The starting design was a nanobody modelled against a largely helical patch of a PAS domain-containing protein from Paenibacillus. All structures and binding effects described here were predictions and may be mistaken. Residues are numbered sequentially along each chain, not by an antibody scheme.

Target: MDEQLDRAPCGYVLMDDNRDVREVNATLCRLLGYEKQGICGSSFESLLTRSSQVFFQLYFLPLIKLNRSVEEMYLTLKTSSGGVLPVLLNASGAERDGGWVYDFILMPICRRMDYEQQIQQAKNASRQAREELERIEKLLKLKRDELARIQGSTPVE

Starting binder: QVQLVESGGGLVQAGGSLRLSCAASGSSFSRLPIGWYRQAPGKQRDFLAVILPDGATDYADSVKGRFTISRDNAKNTAYLQMNSLKVEDTAVYYCAAVFPNDPDPAYWGQGTQVTVSS

Co-folded model of the target and the binder:
Amino acid sequence: MDEQLDRAPCGYVLMDDNRDVREVNATLCRLLGYEKQGICGSSFESLLTRSSQVFFQLYFLPLIKLNRSVEEMYLTLKTSSGGVLPVLLNASGAERDGGWVYDFILMPICRRMDYEQQIQQAKNASRQAREELERIEKLLKLKRDELARIQGSTPVE
Amino acid sequence: QVQLVESGGGLVQAGGSLRLSCAASGSSFSRLPIGWYRQAPGKQRDFLAVILPDGATDYADSVKGRFTISRDNAKNTAYLQMNSLKVEDTAVYYCAAVFPNDPDPAYWGQGTQVTVSS
């Protein structure tokens, strides 16, 4: 692993097709409080909280196999101190030596960066919720108009 | 929200087969990946298989080739066909779902016991 990636201001993991960690950068080791030898060769899923393991298994694994990339997935890792490290995950798959490998970039969310991201996510979620409300309101209007027609709100014949 | 109920567990001899069902209530079944897990006594809950809304599947290596997950969206039900059962497959089997925009908590059924005798 070159020095720039090893010291990059984000976590890096190379995961193999058996979901075992083949490479990890020094940054992620420091963030989690583990030595490289304590992570390499272990299952990537063992680094996750239980809720994040389920989300990884039900969403990440099928998506990465189908699309060969996953972007902006929220996961929570466990630290050696018994704490947690929430991250955003970007991943891409590549074929190497007759098998698939997956490069992970893990961006830790500190409380201030998490707050800034939560504000932006809340703005985006509010916009998406407003769009969904508009869609639901259109559907409700269609249903109310349909009901009024059936009930003969305007008598004919 | 989603409610999940497993059924089809029981006692079976090694080499035998069972089909488990996971019935879902709530309006979202057809849009959710559905997973199957199992938990042997004193062990953590292990992933077995997942089926996506479009029918794509993935399996843990320990069951690949022996277990088949399927779904029937019209019946809001997922199935786990288990063939060539081994004593090591003895466990409580759970189905699970997670919503993509609210992944905590995961939703679980109550579980169904499968016991494989030699």
């Amino acid at each position: 692993m070159d020095e720039q990636l090893d010291r990059a201001p984000c976590g890096y993991v190379l995961m193999d097709d058996n979901r075992d960690v083949r490479e990890v950068n020094a940054t992620l080791c420091r963030l989690l409080g583990y030595e490289k030898q304590g992570i390499c060769g272990s299952s990537f899923e063992s680094l996750l909280t239980r809720s994040s393991q389920v989300f990884f298994q039900l969403y990440f694994l099928p998506l990465i196999k189908l699309n060969r990339s996953v972007e902006e997935m929220y996961l929570t890792l466990k630290t050696s101190s018994g704490g947690v490290l929430p991250v955003l995950l970007n991943a891409s798959g590549a074929e190497r030596d007759g098998g698939w490998v997956y490069d992970f970039i893990l961006m830790p969310i500190c409380r201030r960066m998490d707050y800034e991201q939560q504000i932006q996510q809340a703005k985006n979620a509010s916009r998406q919720a407003r769009e969904e409300l508009e869609r639901i309101e259109k559907l409700l209007k269609l249903k109310r108009d349909e009901l009024a027609r059936i009930q003969g709100s305007t008598p004919v014949e | 929200q989603v409610q999940l109920v497993e059924s089809g567990g029981g006692l079976v001899q090694a080499g035998g087969s069972l089909r488990l069902s996971c019935a879902a209530s709530g309006s979202s079944f057809s849009r959710l990946p559905i997973g199957w897990y199992r938990q042997a006594p004193g062990k953590q809950r292990d992933f077995l298989a997942v089926i996506l809304p479009d029918g794509a599947t993935d399996y843990a290596d320990s069951v690949k080739g022996r277990f088949t997950i399927s779904r029937d969206n019209a019946k809001n039900t997922a199935y786990l066909q288990m063939n060539s059962l081994k004593v090591e497959d003895t466990a409580v089997y759970y189905c699970a779902a997670v919503f993509p925009n609210d992944p905590d908590p995961a939703y679980w059924g109550q579980g169904t016991q499968v016991t494989v005798s030699s």

The binder covered the target's Val54, Phe55, Leu58 and Tyr59 with CDR3 residue Val98, helped by Pro33 of CDR1 and framework residues Tyr37 and Trp108. From CDR2, Leu52 rested on target Pro62, and Asp58 formed a salt bridge with target Lys65. Every swap below was made in the binder, on the best design so far, called the incumbent.

The first mutant combined Ser28Thr, Asp54Asn and Phe99Tyr, and predicted affinity rose. Old and new residues behaved alike: position 28 made no lasting contact, 54 grazed target Leu66, and 99 grazed target Phe55. Binder Pro105 replaced Pro103 against Phe55, and Asp58 lost its packing on Lys65 but kept the salt bridge. These changes did not clearly explain the gain. The mutant became the incumbent with all three swaps.

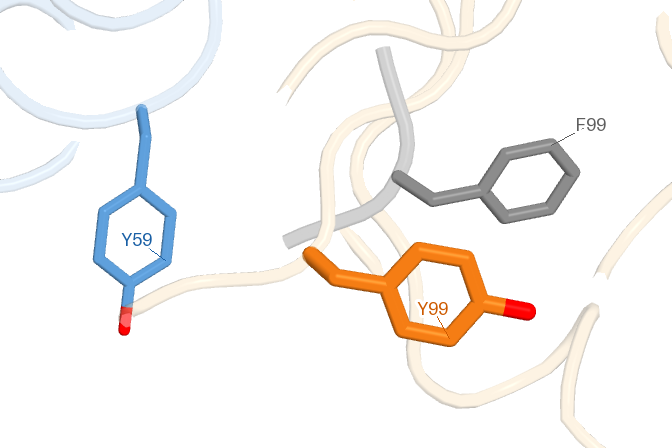
Phe99Tyr near target Tyr59, with the old side chain gray, the new one orange and target residues blue. Here and below, any dashes link polar atoms that lie close in one sampled model; only those that persist from model to model count as bonds in the text.

With Pro33Asp, predicted affinity fell sharply. The proline had lain against target Tyr59, and the mutant could not be placed reliably. A carboxylate probably paid heavily for shedding water beside this hydrophobic surface.

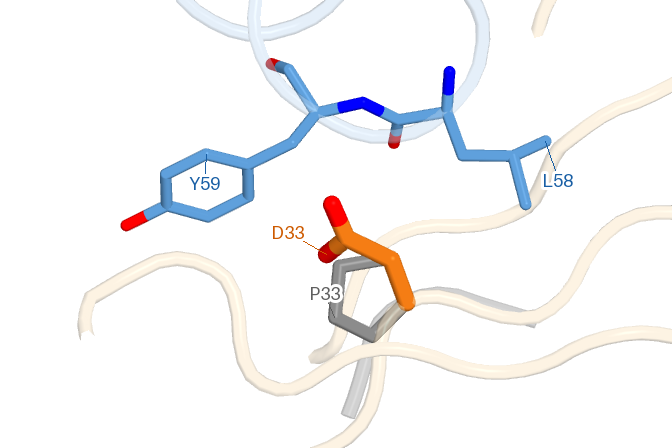
Pro33Asp laid onto the incumbent's pose, with target Leu58 and Tyr59.

Gly35Gln also brought a steep fall in predicted affinity. The CDR1 glycine had just reached target Leu58, and with glutamine the binding position became uncertain. There may have been little room for a side chain.

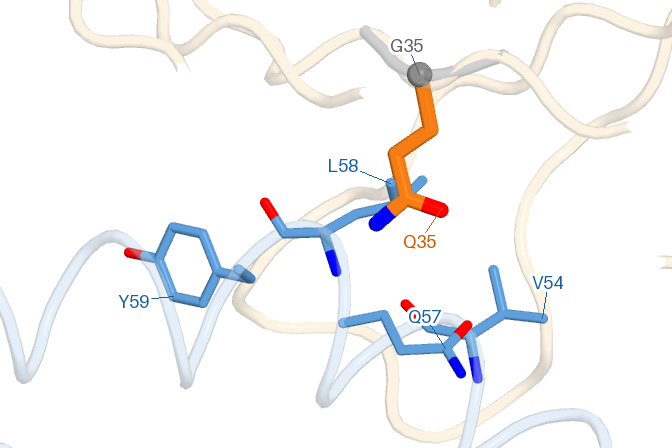
Gly35Gln laid onto the incumbent's pose, with target Val54, Gln57, Leu58 and Tyr59.

When Ala96Trp, Pro100Leu and Asn101Tyr were combined, predicted affinity fell far. Ala96 had skimmed target Leu58, Pro100 had rested on Tyr59, and Asn101 had brushed Glu72 and Tyr74. No dependable complex emerged. Added bulk in CDR3 was a plausible cause, though no single swap could be blamed.

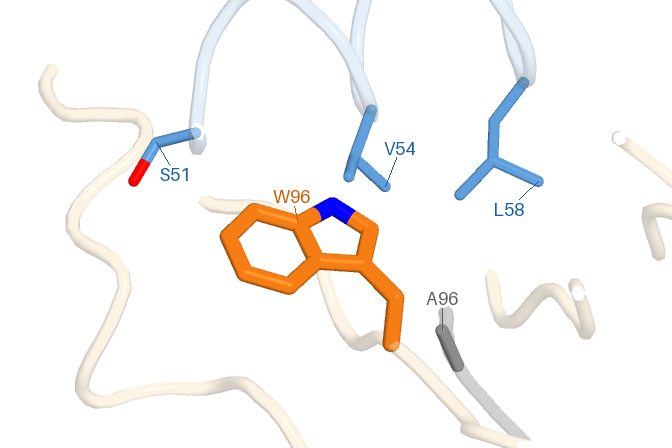
Ala96Trp with target Ser51, Val54 and Leu58.

Tyr99Ile left predicted affinity about level, so the incumbent stayed. The tyrosine's faint touch on target Phe55 disappeared, suggesting that the ring contributed little.

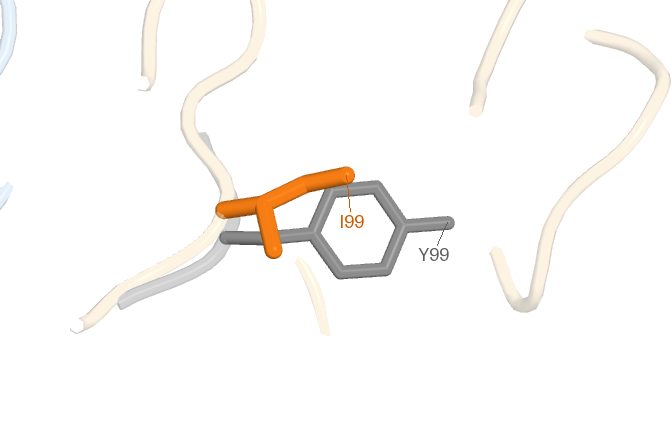
Tyr99Ile, with no target residue near enough to draw.

A mutant carrying Gly35Ser, Asp102Pro and Pro105Ile showed a large fall in predicted affinity. The original residues had met target Leu58, Tyr74 and Phe55, respectively, the first two only lightly. The new arrangement was uncertain. Crowding at 35 or a reshaped CDR3 backbone could each have been responsible.

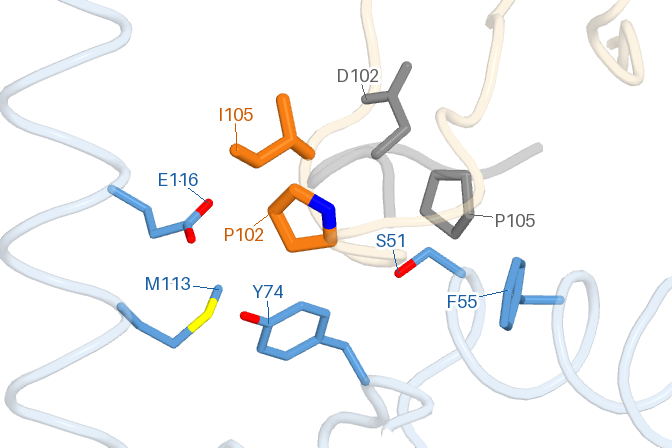
Asp102Pro and Pro105Ile with target Ser51, Phe55, Tyr74, Met113 and Glu116.

Pro33Ile, Asp58Gly and Tyr99Val together sent predicted affinity steeply down, and the complex could not be modelled with confidence. The swaps altered a residue lying on target Tyr59, removed the acid paired with Lys65, and shortened a marginal neighbor of Phe55. Their effects could not be separated.

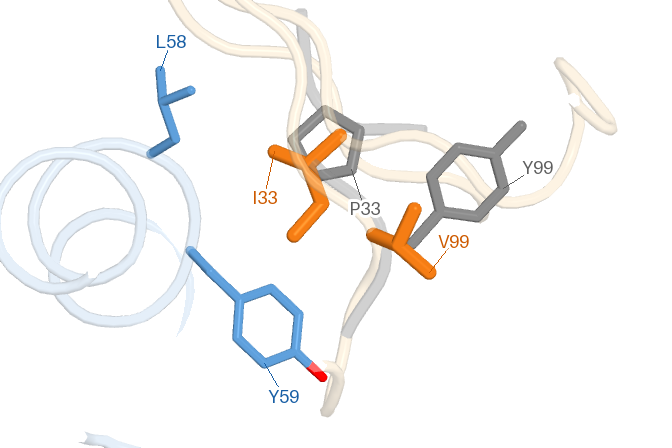
Pro33Ile and Tyr99Val with target Leu58 and Tyr59.

For Pro33Asp with Gly35Asp and Asn54Asp, predicted affinity again fell heavily. No trustworthy placement was found. Acids now occupied two positions that had faced target Tyr59 and Leu58, while the third swap restored the starting residue near Leu66. Pro33Asp had been costly alone and may have sufficed here.

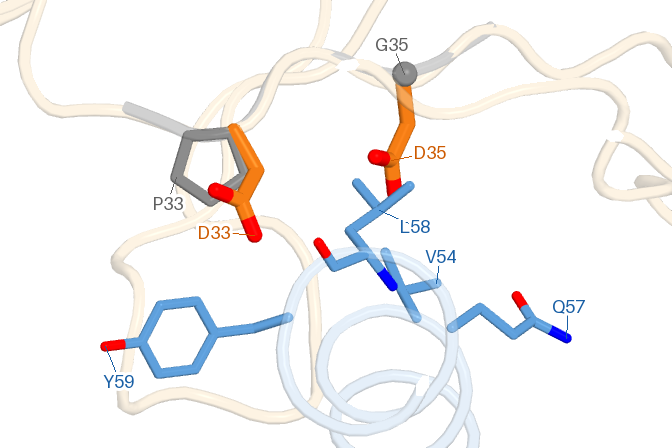
Pro33Asp and Gly35Asp laid onto the incumbent's pose, with target Val54, Gln57, Leu58 and Tyr59.

Combining Leu52Glu, Val98Leu and Pro100Met produced a deep fall in predicted affinity. Leu52 had touched target Pro62, Val98 had covered Val54, Phe55 and Leu58, and Pro100 had met Tyr59. The mutant's position was unresolved. A charge on a nonpolar surface and longer side chains at close contacts were both possible causes.

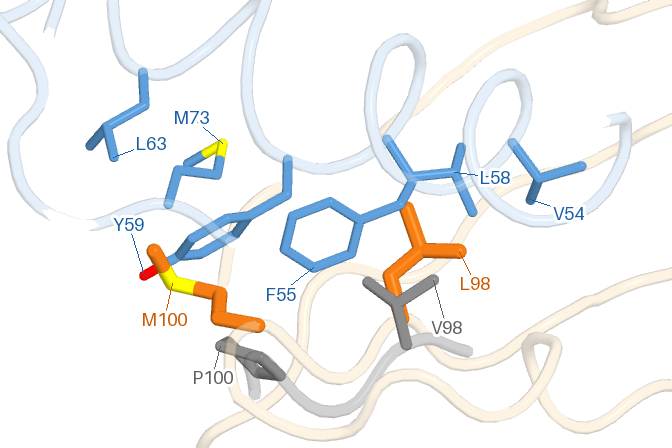
Val98Leu and Pro100Met laid onto the incumbent's pose, with target Val54, Phe55, Leu58, Tyr59, Leu63 and Met73.

With Pro105Val, predicted affinity rose sharply. The proline had pressed against target Phe55, whereas the valine only brushed Ser51. The gains lay elsewhere: binder Pro103 formed a backbone-to-backbone hydrogen bond with target Ser52, Val50 reached Pro62, and Asp58 regained its packing on Lys65. Removing the proline's backbone constraint probably let CDR3 settle into a better fit. This mutant became the incumbent.

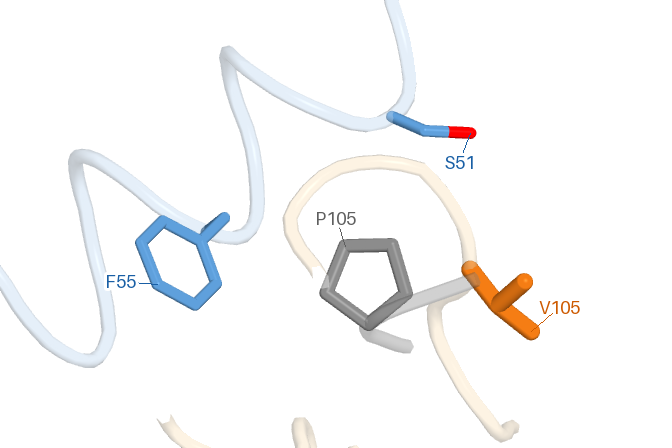
Pro105Val with target Ser51 and Phe55.

The swaps Pro33Phe, Asn101Leu and Pro103Phe lowered predicted affinity. Phe33 kept target Leu58 and Tyr59 and added Leu63, while Leu101 lost a light touch on Tyr74. Phe103 moved to target Met113, giving up the proline's hydrogen bonding to Ser52 and its contacts with Phe55, Tyr74 and Leu75. Binder Asp104 picked up a bond to Ser52, but the losses at 103 may have outweighed the gains.

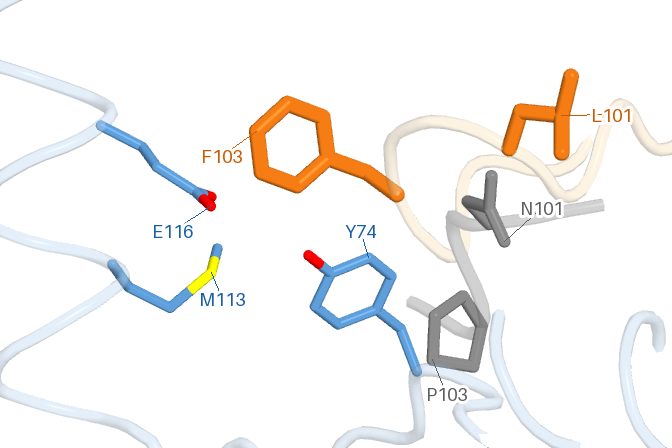
Pro103Phe and Asn101Leu with target Tyr74, Met113 and Glu116, the old binder laid onto the new pose.

Asp58Gly on its own caused a large fall in predicted affinity. Glycine offered neither the salt bridge nor the packing against target Lys65. Binder Tyr37 and Phe47 also lost target Leu58, and Pro103 lost its bond to the Ser52 backbone, although Val98 gained a backbone hydrogen bond to Tyr59. The charge pair seemed to steady the whole interface, and its loss may explain the earlier mutant containing this swap.

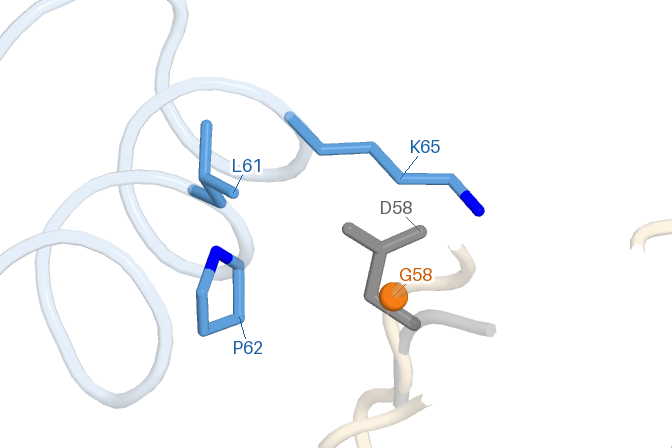
Asp58Gly with target Leu61, Pro62 and Lys65.

Predicted affinity fell with Asp102Tyr. The aspartate had only grazed target Phe55, and the tyrosine found no steady partner. Neighboring Pro103, however, lost its hydrogen bonding to Ser52 and its contact with Leu75. Position 102 therefore appeared to matter through the shape of the loop.

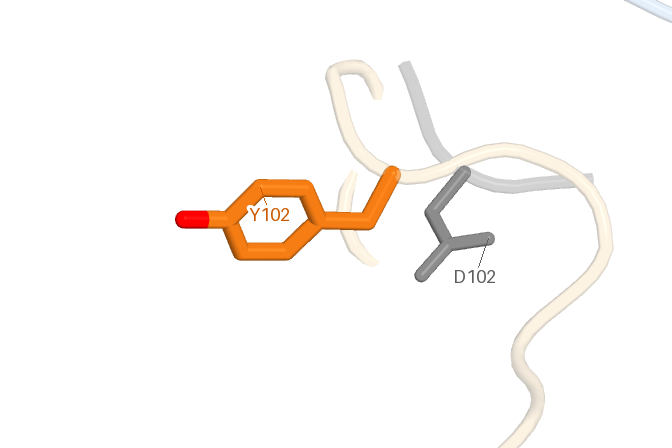
Asp102Tyr, with no target residue near enough to draw.

Pro33Val raised predicted affinity. Like proline, valine lay against target Leu58 and Tyr59. Elsewhere, binder Asp58 gained contact with Pro62, and Tyr37 lost its hydrogen bond to Gln57. The contacts gave no clear reason for the rise, but a compact, branched hydrocarbon plausibly suited this nonpolar site, where aspartate had fared poorly. The mutant became the incumbent.

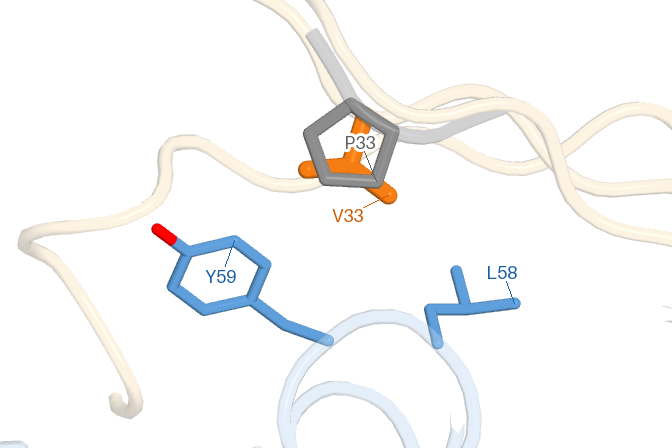
Pro33Val with target Leu58 and Tyr59.

After Pro103Tyr, predicted affinity fell steeply. The tyrosine kept target Tyr74 and reached Met113, but lost Phe55, Leu75 and the hydrogen bonding to Ser52. Binder Tyr37 regained Gln57, while Phe47 lost it and Leu52 lost Leu63. As with phenylalanine, a large ring seemed unable to sit where proline had, displacing the backbone from its partner.

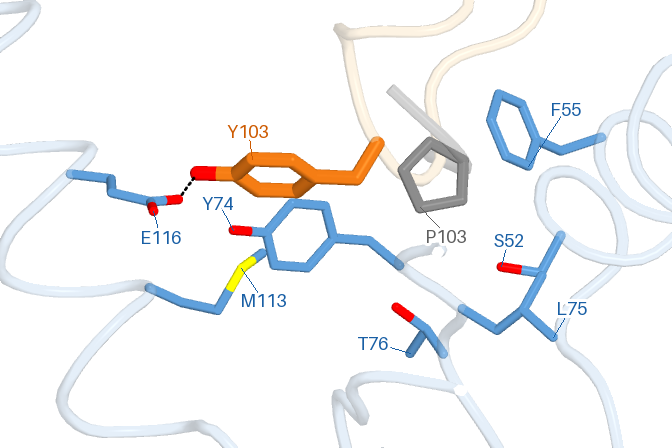
Pro103Tyr with target Ser52, Phe55, Tyr74, Leu75, Thr76, Met113 and Glu116.

Leu52Ala, Pro100Gly and Asp102Tyr together drove predicted affinity far down. Alanine retained target Pro62 but not Tyr59 or Leu63, Gly100 traded packing against Tyr59 for a backbone hydrogen bond, and Tyr102 again found no partner. The binder shifted, breaking the salt bridge to Lys65 and moving its Phe47 from target Leu58 to Leu61. Lost hydrophobic coverage probably added to the cost already seen for Asp102Tyr.

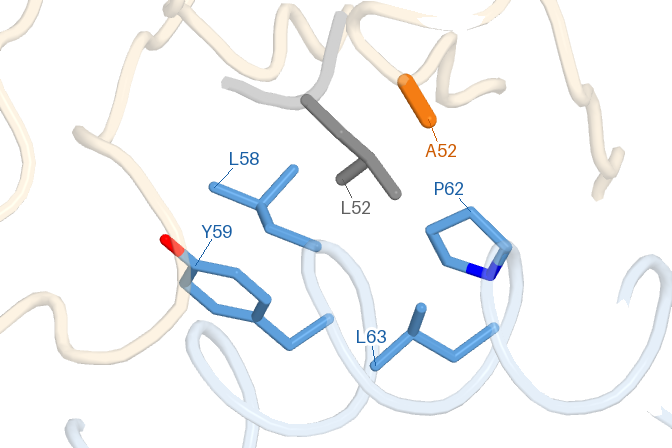
Leu52Ala with target Leu58, Tyr59, Pro62 and Leu63.

The reversion Tyr99Phe left predicted affinity essentially unchanged, and the incumbent was kept. Both rings merely skimmed target Phe55. The hydroxyl appeared dispensable, casting doubt on its part in the first mutant's gain.

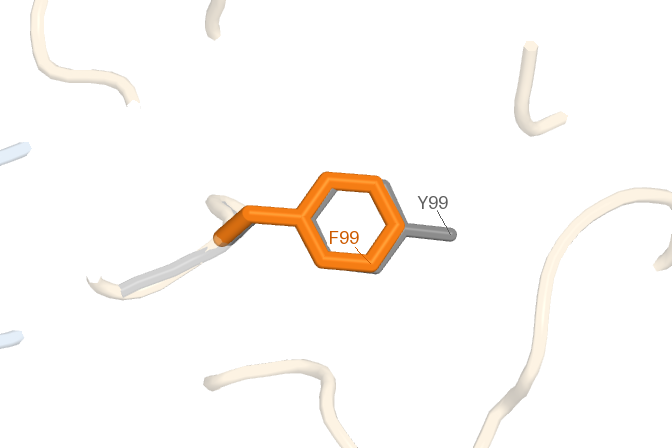
Tyr99Phe, with no target residue near enough to draw.

Ala56Gly made no clear difference to predicted affinity and was not retained. It removed a glancing CDR2 contact with target Leu66, which was apparently worth little.

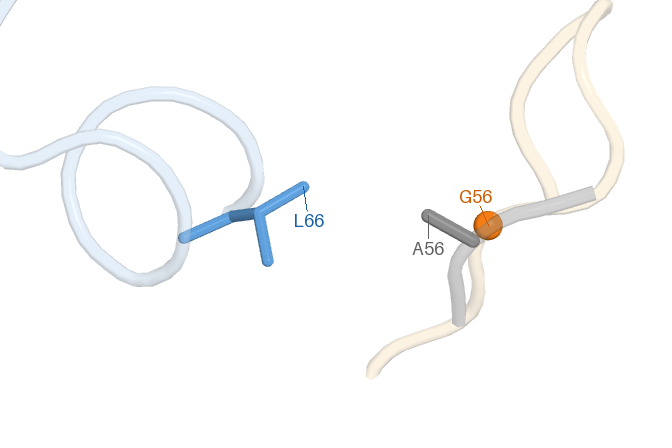
Ala56Gly with target Leu66.

The best design overall carried Ser28Thr, Pro33Val, Asp54Asn, Phe99Tyr and Pro105Val. Its predicted affinity was far above that of the start, and its interface was modelled with confidence.

Final binder: QVQLVESGGGLVQAGGSLRLSCAASGSTFSRLVIGWYRQAPGKQRDFLAVILPNGATDYADSVKGRFTISRDNAKNTAYLQMNSLKVEDTAVYYCAAVYPNDPDVAYWGQGTQVTVSS

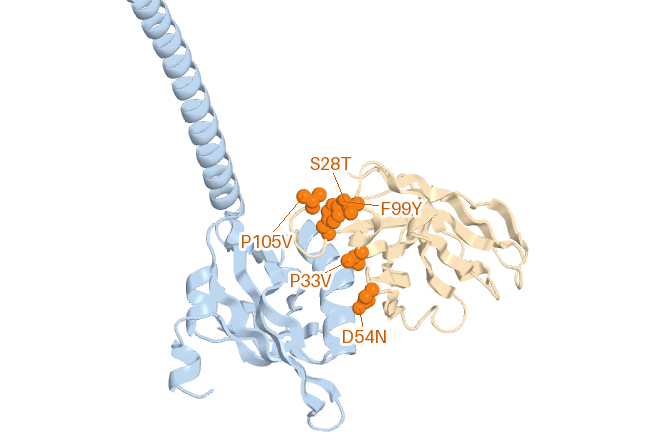
The final complex, with the target pale blue, the binder pale orange and side chains differing from the start as orange spheres.

The predictions favored close nonpolar coverage of the target's helical patch. Binder Val33, Val98 and Pro100 covered Phe55, Leu58 and Tyr59 between them, and Val50 and Leu52 extended the cover over Pro62 and Leu63. Tyr37 and Phe47 flanked target Leu58, while Ala106 and Trp108 met Val54. Several of these positions were never varied, and 52, 98 and 100 only in combinations, so their ideal side chains remained uncertain.

At one edge, the predictions favored an acid at binder position 58, paired with target Lys65. At the other, they favored valine at 105 and aspartate at 102, which appeared to let Pro103 bond to target Ser52, alongside Asp104 bonding to Ser51 and Thr76. Binder positions 56 and 99 tolerated the swaps tried singly. The changes to avoid were an acid at 33, glycine at 58, aromatic rings at 102 or 103, and probably any side chain at 35.